The target was DNA primase from an unclassified Halothiobacillus.

Target sequence: MNNFDFLGIDGFLSRLDGVKRTGPGKWIAKCPTRNERTASLSIKQTDDGRILLHDFGGSDAGEVITALGLSWIHLIPPHLRNNRSYSPAERQGHDAKAALNAIYSAAIIVRICGNKLIEGQGLDQPDHHALRRAVHDISTALDGVRGVLHG

Starting minibinder sequence: NYYTMAMQVLDQLVENGPISDADDDAEVDPESLKSYTLTELVSLAFFIKSKNVKRSIAEVLAERAGSGISPDELFEDLEVLN

Here is the predicted structure of the unmutated complex.
């Protein structure tokens, strides 16, 4: 972990198109997950230097970061990262809980989207995207289980 | 990834003022949550301590789900995550 990874607000904004400042520590930009003409991505820098994102166009923050070729460490100042470090034992427990939560969370999303479809409603683009991610997360979990059982 | 997403959403909500810190008594207006994706809302619900915030999430999810799933059902599903 080193300071190269944290971009700072100017480095982060330089990765985006259509950046406009909307107030102290606040910006909007075109979302990198889509080829759009209007700015739908909200960016804020907190007082302690974290960079927060919200896409009103429906991409989740993880998708935005992935589209930029970045990870969460690029948005969190190095001095704040240790707040989320874990011992090896704690990490193993958090990894198992994270996997269970991903499956359960995906199931809830599938249920919501599935109910809309069963009732004859369509899915708007944000809901369609959430469903696609949920299905991917379930598939990933099943692949992992097959690997364990087969070994 | 879901944990990091949940913490980003929580930080955003606290910083922008809809809720105070993630204590057991925090509240949030469901209208403040309507701009978030299903993935973000469900991720937040898993890590949020406040039943009041979780209930507001359930209301928003139910509205998106249409007539087939009640807020009470979703709240109970989200409570399983705790």
């Amino acid at each position: 972990m080193n300071n190269f990874d944290f971009l700072g607000i100017d480095g982060f904004l330089s990765r985006l198109d259509g950046v406009k400042r909307t107030g102290p520590g606040k910006w909007i930009a075109k979302c990198p997950t889509r080829n759009e003409r209007t700015a739908s991505l909200s960016i804020k820098q907190t007082d302690d230097g974290r960079i927060l994102l919200h896409d009103f166009g429906g991409s989740d923050a993880g998708e935005v970061i992935t589209a930029l070729g970045l990870s969460w460490i690029h948005l969190i100042p190095p001095h704040l990262r240790n707040n989320r470090s874990y011992s090896p034992a704690e990490r193993q427990g958090h990894d198992a809980k994270a996997a269970l939560n991903a499956i359960y969370s995906a199931a809830i999303i599938v249920r919501i989207c599935g109910n809309k479809l069963i009732e004859g409603q369509g899915l708007d683009q944000p809901d369609h995207h959430a469903l696609r991610r949920a299905v991917h997360d379930i598939s990933t979990a099943l692949d992992g289980v097959r690997g364990v059982l087969h070994g | 990834n879901y944990y990091t997403m949940a913490m980003q959403v929580l930080d955003q909500l606290v910083e922008n003022g809809p809720i105070s810190d993630a204590d057991d008594d925090a509240e949030v207006d469901p209208e403040s949550l309507k701009s978030y994706t299903l993935t973000e809302l469900v991720s937040l619900a898993f890590f949020i301590k406040s039943k009041n915030v979780k209930r507001s999430i359930a209301e928003v999810l139910a509205e998106r789900a249409g007539s087939g799933i009640s807020p009470d059902e979703l709240f109970e599903d989200l409570e399983v995550l705790n």

Nothing was measured at the bench: all structures and effects on binding were computed.

The first design combined F46L+L61F+R64T+I69Y, and predicted affinity was far lower than for the starting binder. Originally, binder Phe46 lay against target Asn101, Leu61 against target Ile112, and Ile69 against target Arg111 and Asn115, while Arg64 only grazed target Lys116. The variant could not be placed reliably, so its contacts were unknown. Aromatic rings at 61 and 69 may have crowded the target helix, but no single mutation could be blamed.

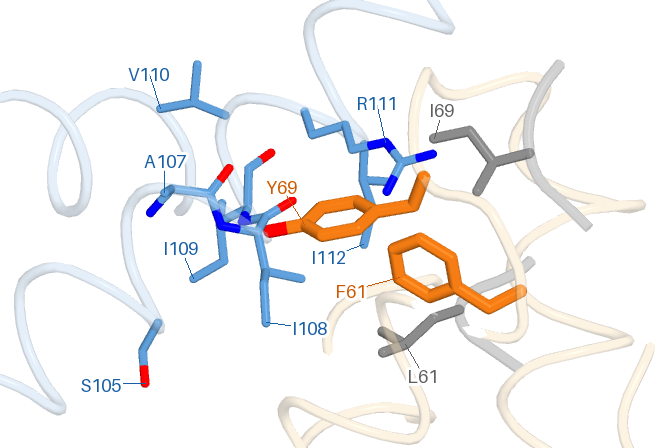
I69Y and L61F laid onto the earlier pose near target Ile108, Arg111 and Ile112, with old side chains in gray, new ones in orange and target residues in blue. Each close-up shows one of several predicted models, with close polar atoms joined by dashes; a bond that most other predictions lack is treated as absent in the text.

V80E, in the binder's fifth helix, left predicted affinity about the same. Glutamate rested against target Tyr104 as valine had, perhaps using the nonpolar stem of its side chain. The starting binder remained the running best.

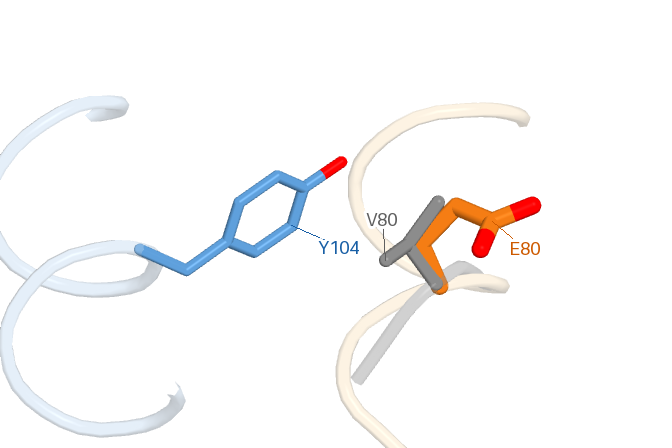
V80E beside target Tyr104, with the old binder laid onto the new pose.

With T4V+D11W+E15L+T37A, the modelled interface deteriorated sharply. On the binder's first helix, Asp11 had formed a salt bridge with target Arg50, and Glu15 with target Lys44. Binder Thr4 and Thr37 had touched target Trp72 and Gly58, respectively. Putting hydrophobic side chains opposite a basic patch was a plausible cause, although no dependable pose emerged to support that reading.

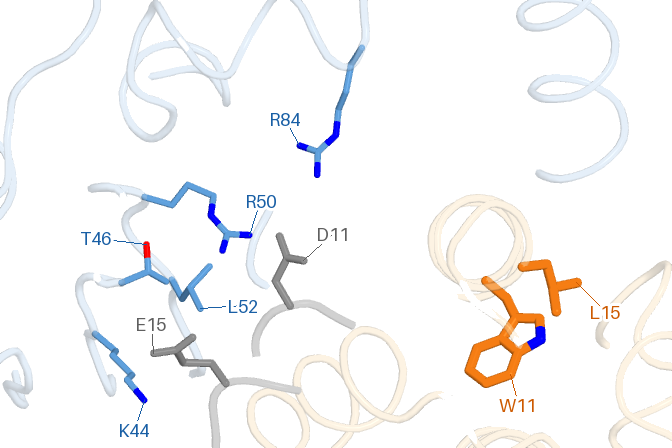
D11W and E15L laid onto the earlier pose near target Lys44, Thr46, Arg50 and Leu52.

T4L+Q8I+Y36H made little difference to predicted affinity. Binder position 4 traded target Trp72 for Ile76, and position 8 kept target Trp72 while exchanging Leu52 for Ile76. Target His54 lost its packing with binder positions 36 and 12. The greasier first helix seemed to rearrange contacts without a net gain, and the mutations were dropped.

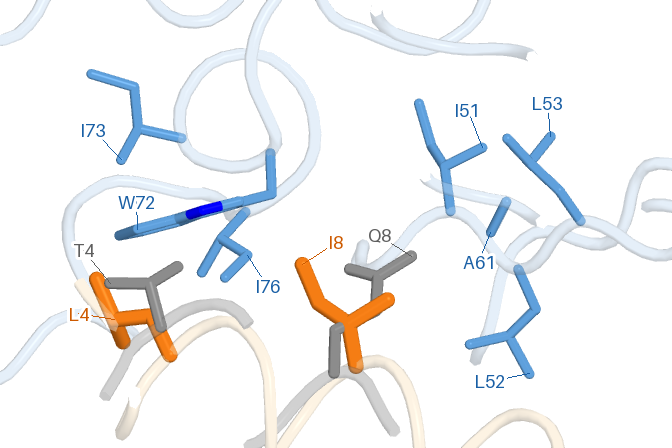
Q8I and T4L among target Leu52, Trp72 and Ile76.

Next came A65Q in the fourth helix, and the modelled interface held level. Binder Ala65 had touched target Ile112 and hydrogen-bonded through its backbone to target Asn115. Glutamine kept both partners and added packing against Asn115. Nearby losses, including the salt bridge from binder Glu73 to target Arg111, may have cancelled any benefit.

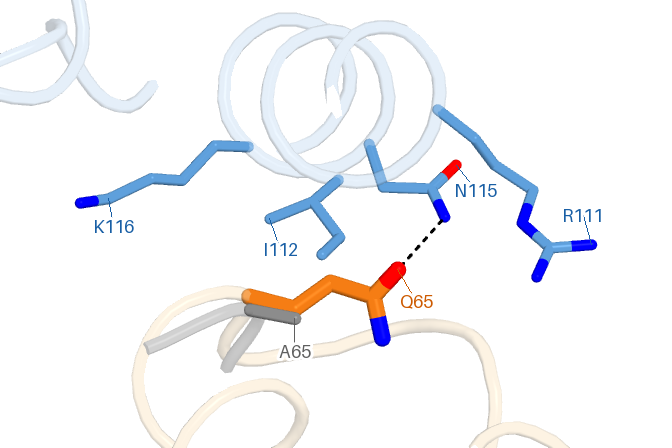
A65Q with target Arg111, Ile112, Asn115 and Lys116.

Predicted affinity was much lower for E15G+A65L+L81F. The design removed binder Glu15's salt bridge to target Lys44 and enlarged the side chains that had met target Ile112 and Tyr104. Glycine can weaken a helix, and extra bulk can spoil a close fit, but without a credible pose these remained guesses.

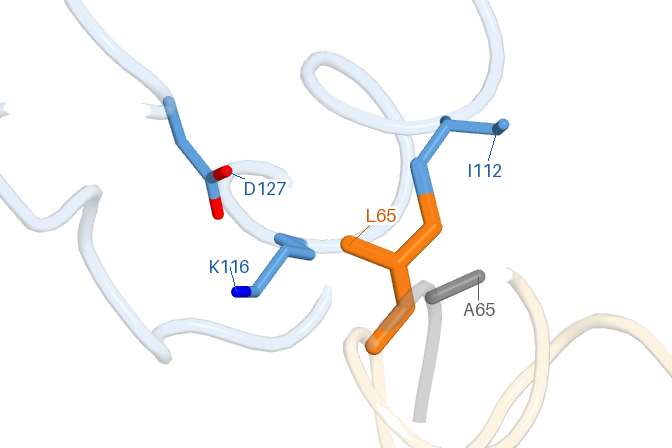
A65L near target Ile112, Lys116 and Asp127.

The loop mutation S67R had no appreciable effect on predicted affinity. Binder Ser67 had hydrogen-bonded to target Glu119 through both side chain and backbone. Arginine retained only the backbone bond and formed no salt bridge, despite its opposite charge.

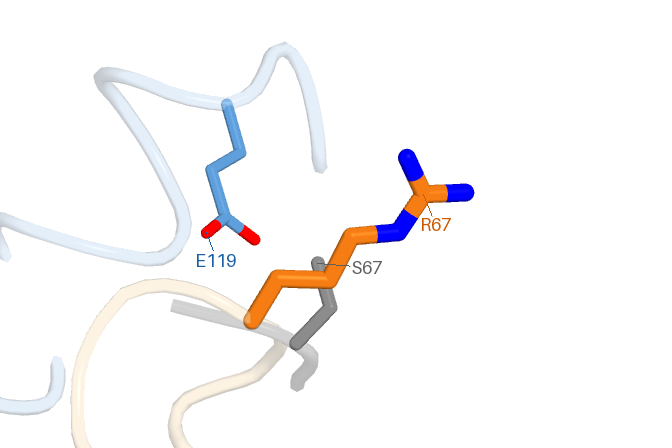
S67R next to target Glu119.

S67K, at the same position, also left predicted affinity essentially unchanged. The binder's lysine merely brushed target Glu119, and serine's hydrogen bonds were gone. Those bonds apparently contributed little, as often happens where water can compete for polar groups.

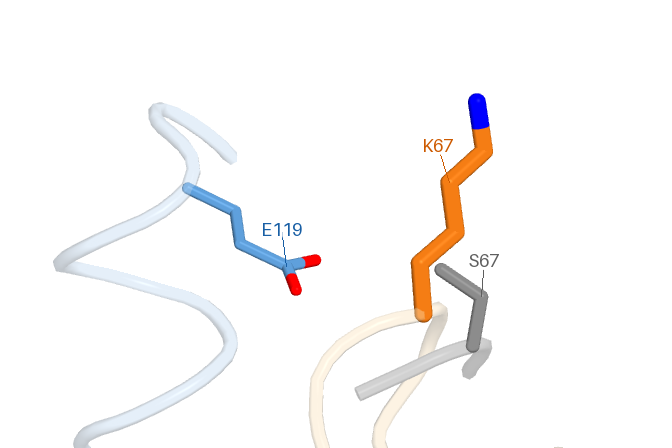
S67K next to target Glu119.

Under T4S+Q12R+T39S+D77E, the modelled interface neither improved nor deteriorated. The pose shifted: binder positions 4 and 12 let go of target Trp72 and His54, Ser39 only skimmed target Arg133, and binder Tyr2 lost its hydrogen bond to target Asp137. Binder Glu77 preserved aspartate's salt bridge to target Arg111 and backbone bond to target Tyr104. The contacts did not explain why the losses cost so little.

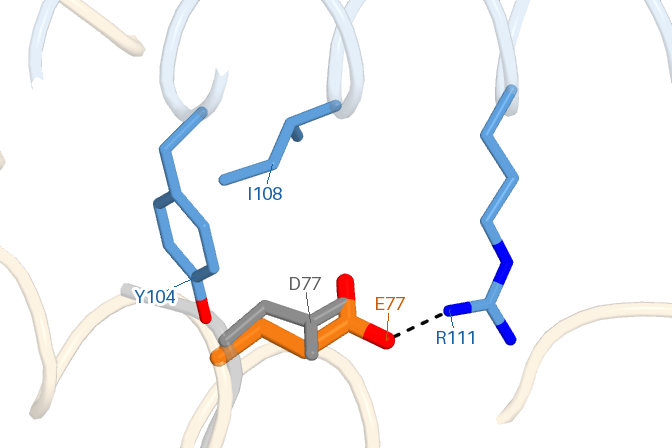
D77E near target Tyr104, Ile108 and Arg111, with the old binder laid onto the new pose.

Y36E+L61A+I69T gave a far lower predicted affinity. Binder Tyr36 had leaned on target His54, Leu61 on target Ile112, and Ile69 on target Arg111 and Asn115. Each replacement was smaller or more polar, and the variant found no trustworthy placement. Lost hydrophobic packing was a reasonable explanation. Along with the first design, this suggested that positions 61 and 69 might be sensitive to size and shape, though neither was changed alone.

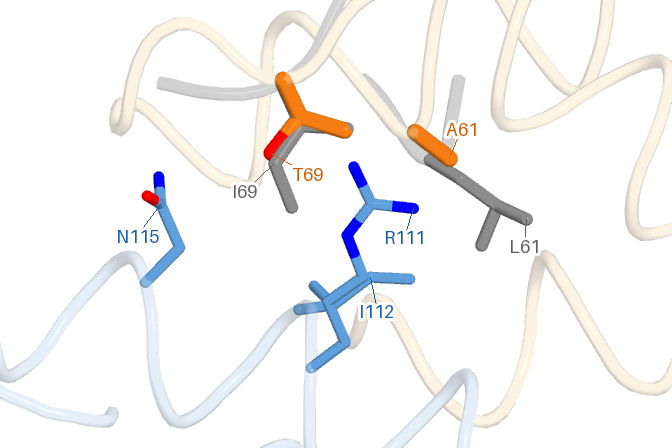
I69T and L61A laid onto the earlier pose near target Arg111, Ile112 and Asn115.

For T4Y+T37S+G68K, predicted affinity stayed roughly where it was. Binder Tyr4 kept threonine's contact with target Trp72, reached target Tyr86 and Arg91, and hydrogen-bonded to the Tyr86 backbone. Meanwhile, binder Ser37 loosened from target Gly58, and positions 67 and 68 lost their backbone bonds to target Glu119. Gains in one region may have offset losses in another.

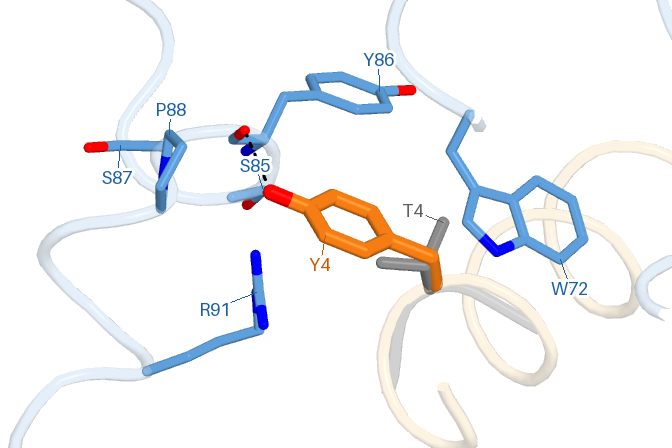
T4Y with target Trp72, Ser85, Tyr86 and Arg91.

T4I alone produced a modelled interface on a par with the running best. The binder's isoleucine still touched target Trp72 and also reached Ile76. That extra hydrophobic contact brought no evident benefit, so threonine stayed.

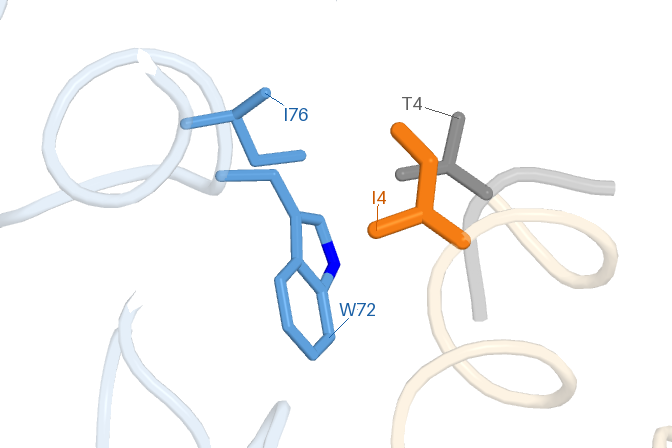
T4I beside target Trp72 and Ile76.

After Y36N, predicted affinity was much the same. Unlike tyrosine, asparagine in this binder loop made no lasting contact with target His54. The pose shifted, and binder Thr4 and Gln12 came away from target Trp72 and His54, suggesting that these contacts were dispensable. The running best was still the starting sequence.

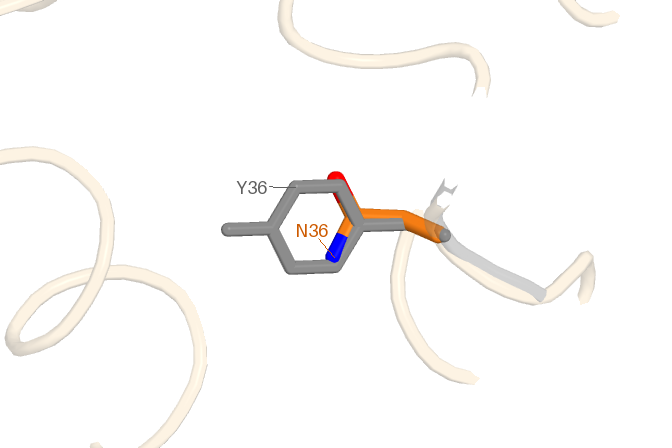
Y36N with the old binder laid onto the new pose and no target residue near enough to draw.

With F46N, in the third helix, the modelled interface improved greatly. Binder Phe46 had simply rested against target Asn101, whereas asparagine hydrogen-bonded to both Asn101 and Ser105 of the target. An amide can donate and accept hydrogen bonds, so it probably suited this polar spot better than a hydrocarbon ring. Binder Gln12 lost its contact with target His54 along the way. Because F46N came alone, the gain belonged to it, and this design became the running best.

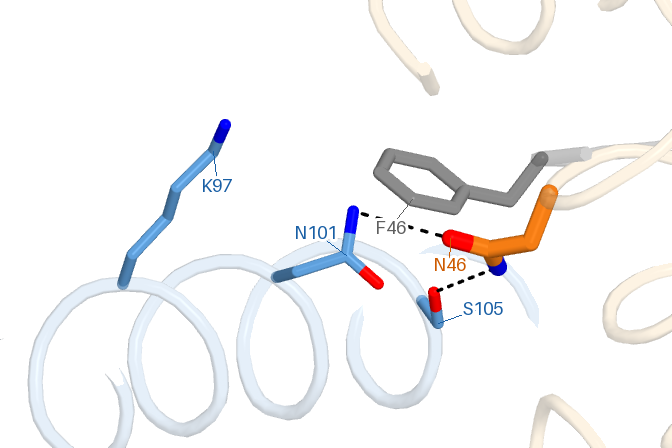
F46N with target Lys97, Asn101 and Ser105.

Adding A6G+Q8Y+V80A made predicted affinity higher. In the running best, binder Gln8 touched target Leu52 and Trp72 and hydrogen-bonded to the target's Ile51 backbone. Tyrosine kept these, added a bond to the target's Leu53 backbone, and nestled against target Ile51, Leu53, Ala61 and Leu75. A ring tipped with a hydroxyl seemed well matched to a hydrophobic site edged by backbone groups.

Binder position 6 stayed clear of the target, and Ala80 still met target Tyr104. Elsewhere, binder Met5 gained contact with target Trp72, and Leu81 with target Ile108. Tyr8 was the likeliest contributor, though it was not tested alone. All three mutations were carried forward.

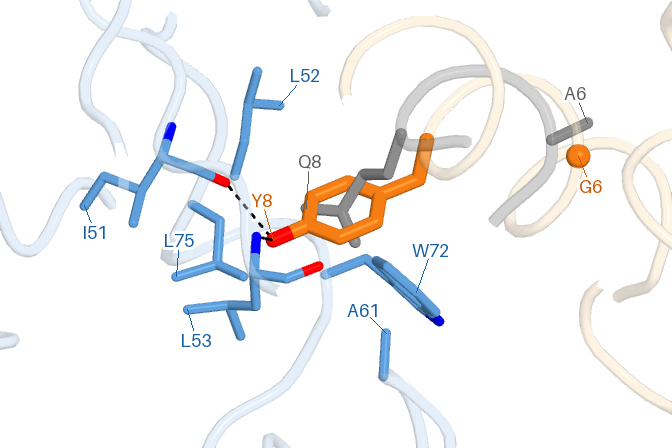
Q8Y and A6G, shown with target Ile51, Leu52, Leu53, Ala61, Trp72 and Leu75.

E15K+L38F+I69V+D77S caused the modelled interface to deteriorate severely. Reversing the charge of binder Glu15 removed its salt bridges to target Lys44 and Arg50, and Ser77 could not replace aspartate's bridge to target Arg111. Binder Phe38 kept leucine's partners and added target Cys113, while the shorter Val69 hardly reached target Arg111 and Asn115. The pose moved, and binder Tyr8 lost its bond to target Ile51. Lost charge pairing probably mattered, but its share could not be separated from the packing changes.

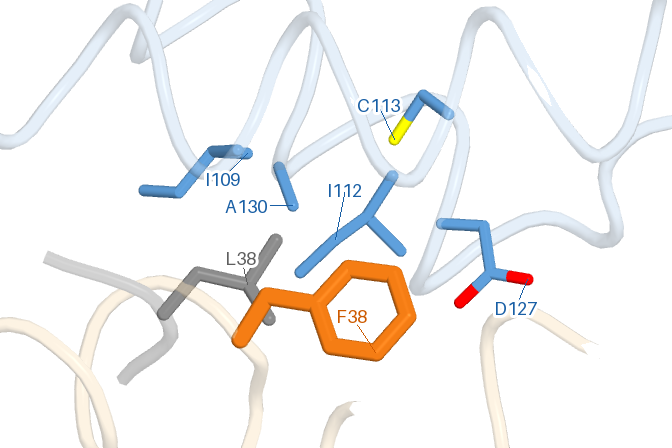
L38F among target Ile109, Ile112, Cys113, Asp127 and Ala130.

Predicted affinity barely moved with D21E, and the mutation was not kept. Neither acid at this binder loop position made steady contact with the target. Elsewhere, binder Tyr2 picked up target Ala106 and Glu73 stopped packing against target Arg111, with no apparent net effect.

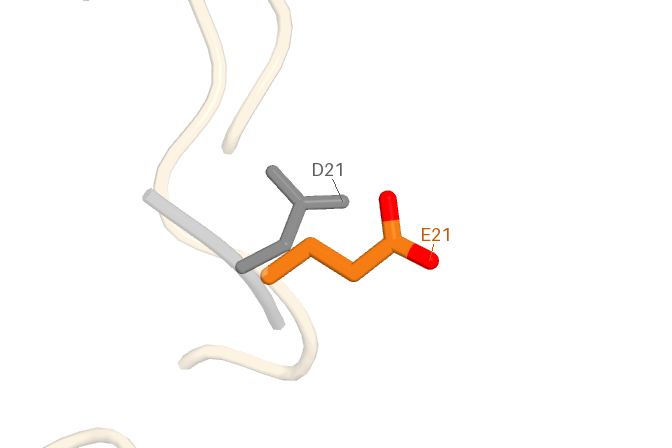
D21E, with no target residue near enough to draw.

For Y8Q+D11N+V42A, predicted affinity was far lower than for the running best. The restored binder Gln8 held none of tyrosine's contacts, Asn11 lacked aspartate's salt bridge to target Arg50, and Ala42 kept target Ile109 but lost Ser105 and Ile108. As the pose shifted, binder Thr4 and Met5 also left target Trp72. This fitted an anchoring role for Tyr8, although the other two mutations could have contributed substantially.

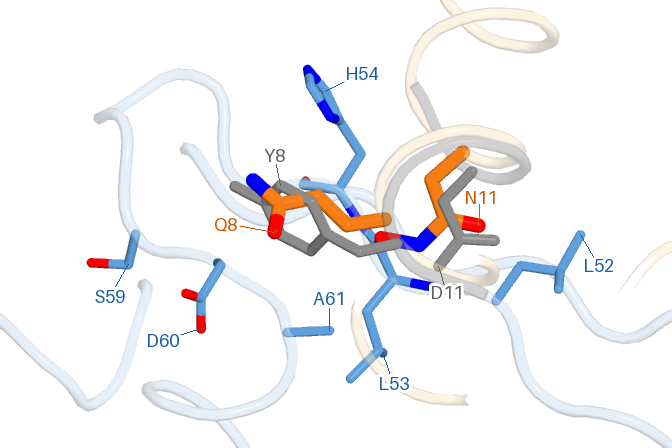
Y8Q and D11N near target Leu52, Leu53 and Ala61, with the old binder laid onto the new pose.

With N1S+L10A+K49P+D77E, the modelled interface improved, giving a new running best. Binder Glu77 kept the salt bridge to target Arg111, gave up packing against target Ile108, and bonded through its backbone to target Tyr104. Binder Ser1 came just within reach of target Trp72, while positions 10 and 49 had no stable contacts before or after. Binder Tyr2 gained target Ala106, but the fifth helix lost some packing.

These contacts did not clearly explain the gain, and D77E had already appeared in a neutral combination. Alanine in a helix and proline in a loop might have helped the binder's own fold, but no design isolated them.

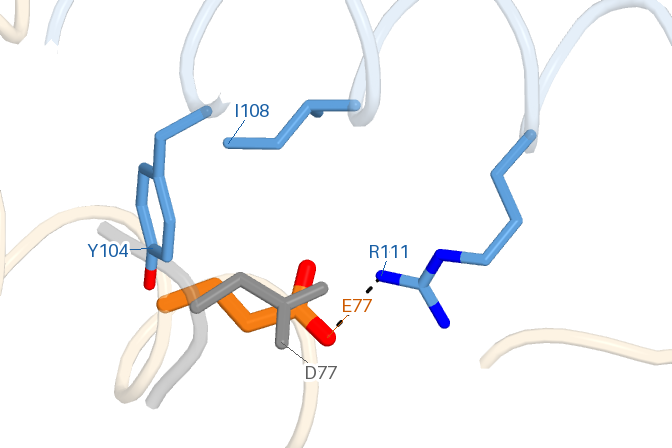
D77E with target Tyr104, Ile108 and Arg111.

That design was the best overall, with far higher predicted affinity than the start and a confidently modelled interface. It carried N1S+A6G+Q8Y+L10A+F46N+K49P+D77E+V80A.

Final sequence: SYYTMGMYVADQLVENGPISDADDDAEVDPESLKSYTLTELVSLANFIPSKNVKRSIAEVLAERAGSGISPDELFEELEALN

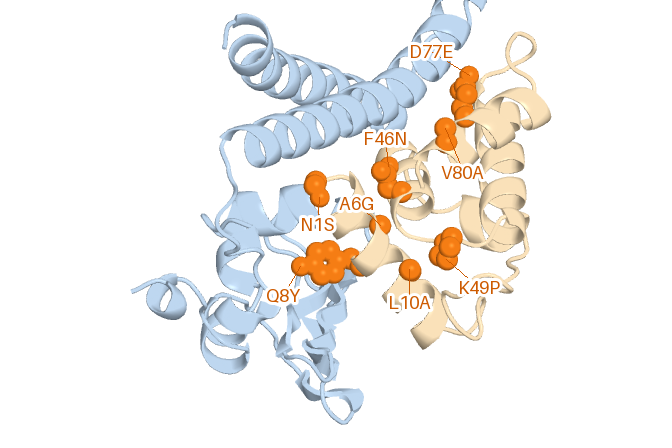
The whole final complex, with the target in pale blue, the binder in pale orange and side chains that differ from the start as orange spheres.

The predictions favored a binder that matched both the polar and the hydrophobic parts of this target. The clearest preference was for asparagine at binder position 46, hydrogen-bonding to target Asn101 and Ser105. Less directly, they favored tyrosine at position 8, packed against target Leu52 and Trp72 and bonded to the Ile51 backbone. Aliphatic binder residues Leu38, Val42, Leu61 and Ile69 covered the target helix around Ile109 and Ile112, while acids at binder positions 73 and 77 paired with target Arg111. Binder positions 4, 36, 67 and 80 tolerated varied side chains.

The evidence on what to avoid came from combined mutations and was less certain. The predictions disfavored designs that removed the acids at binder positions 11 or 15, even though their salt bridges to target Arg50 and Lys44 were absent from the final model. They also disfavored designs that shrank binder Leu61 or Ile69 or made them aromatic, and offered no reward for simply placing a positive charge near target Glu119.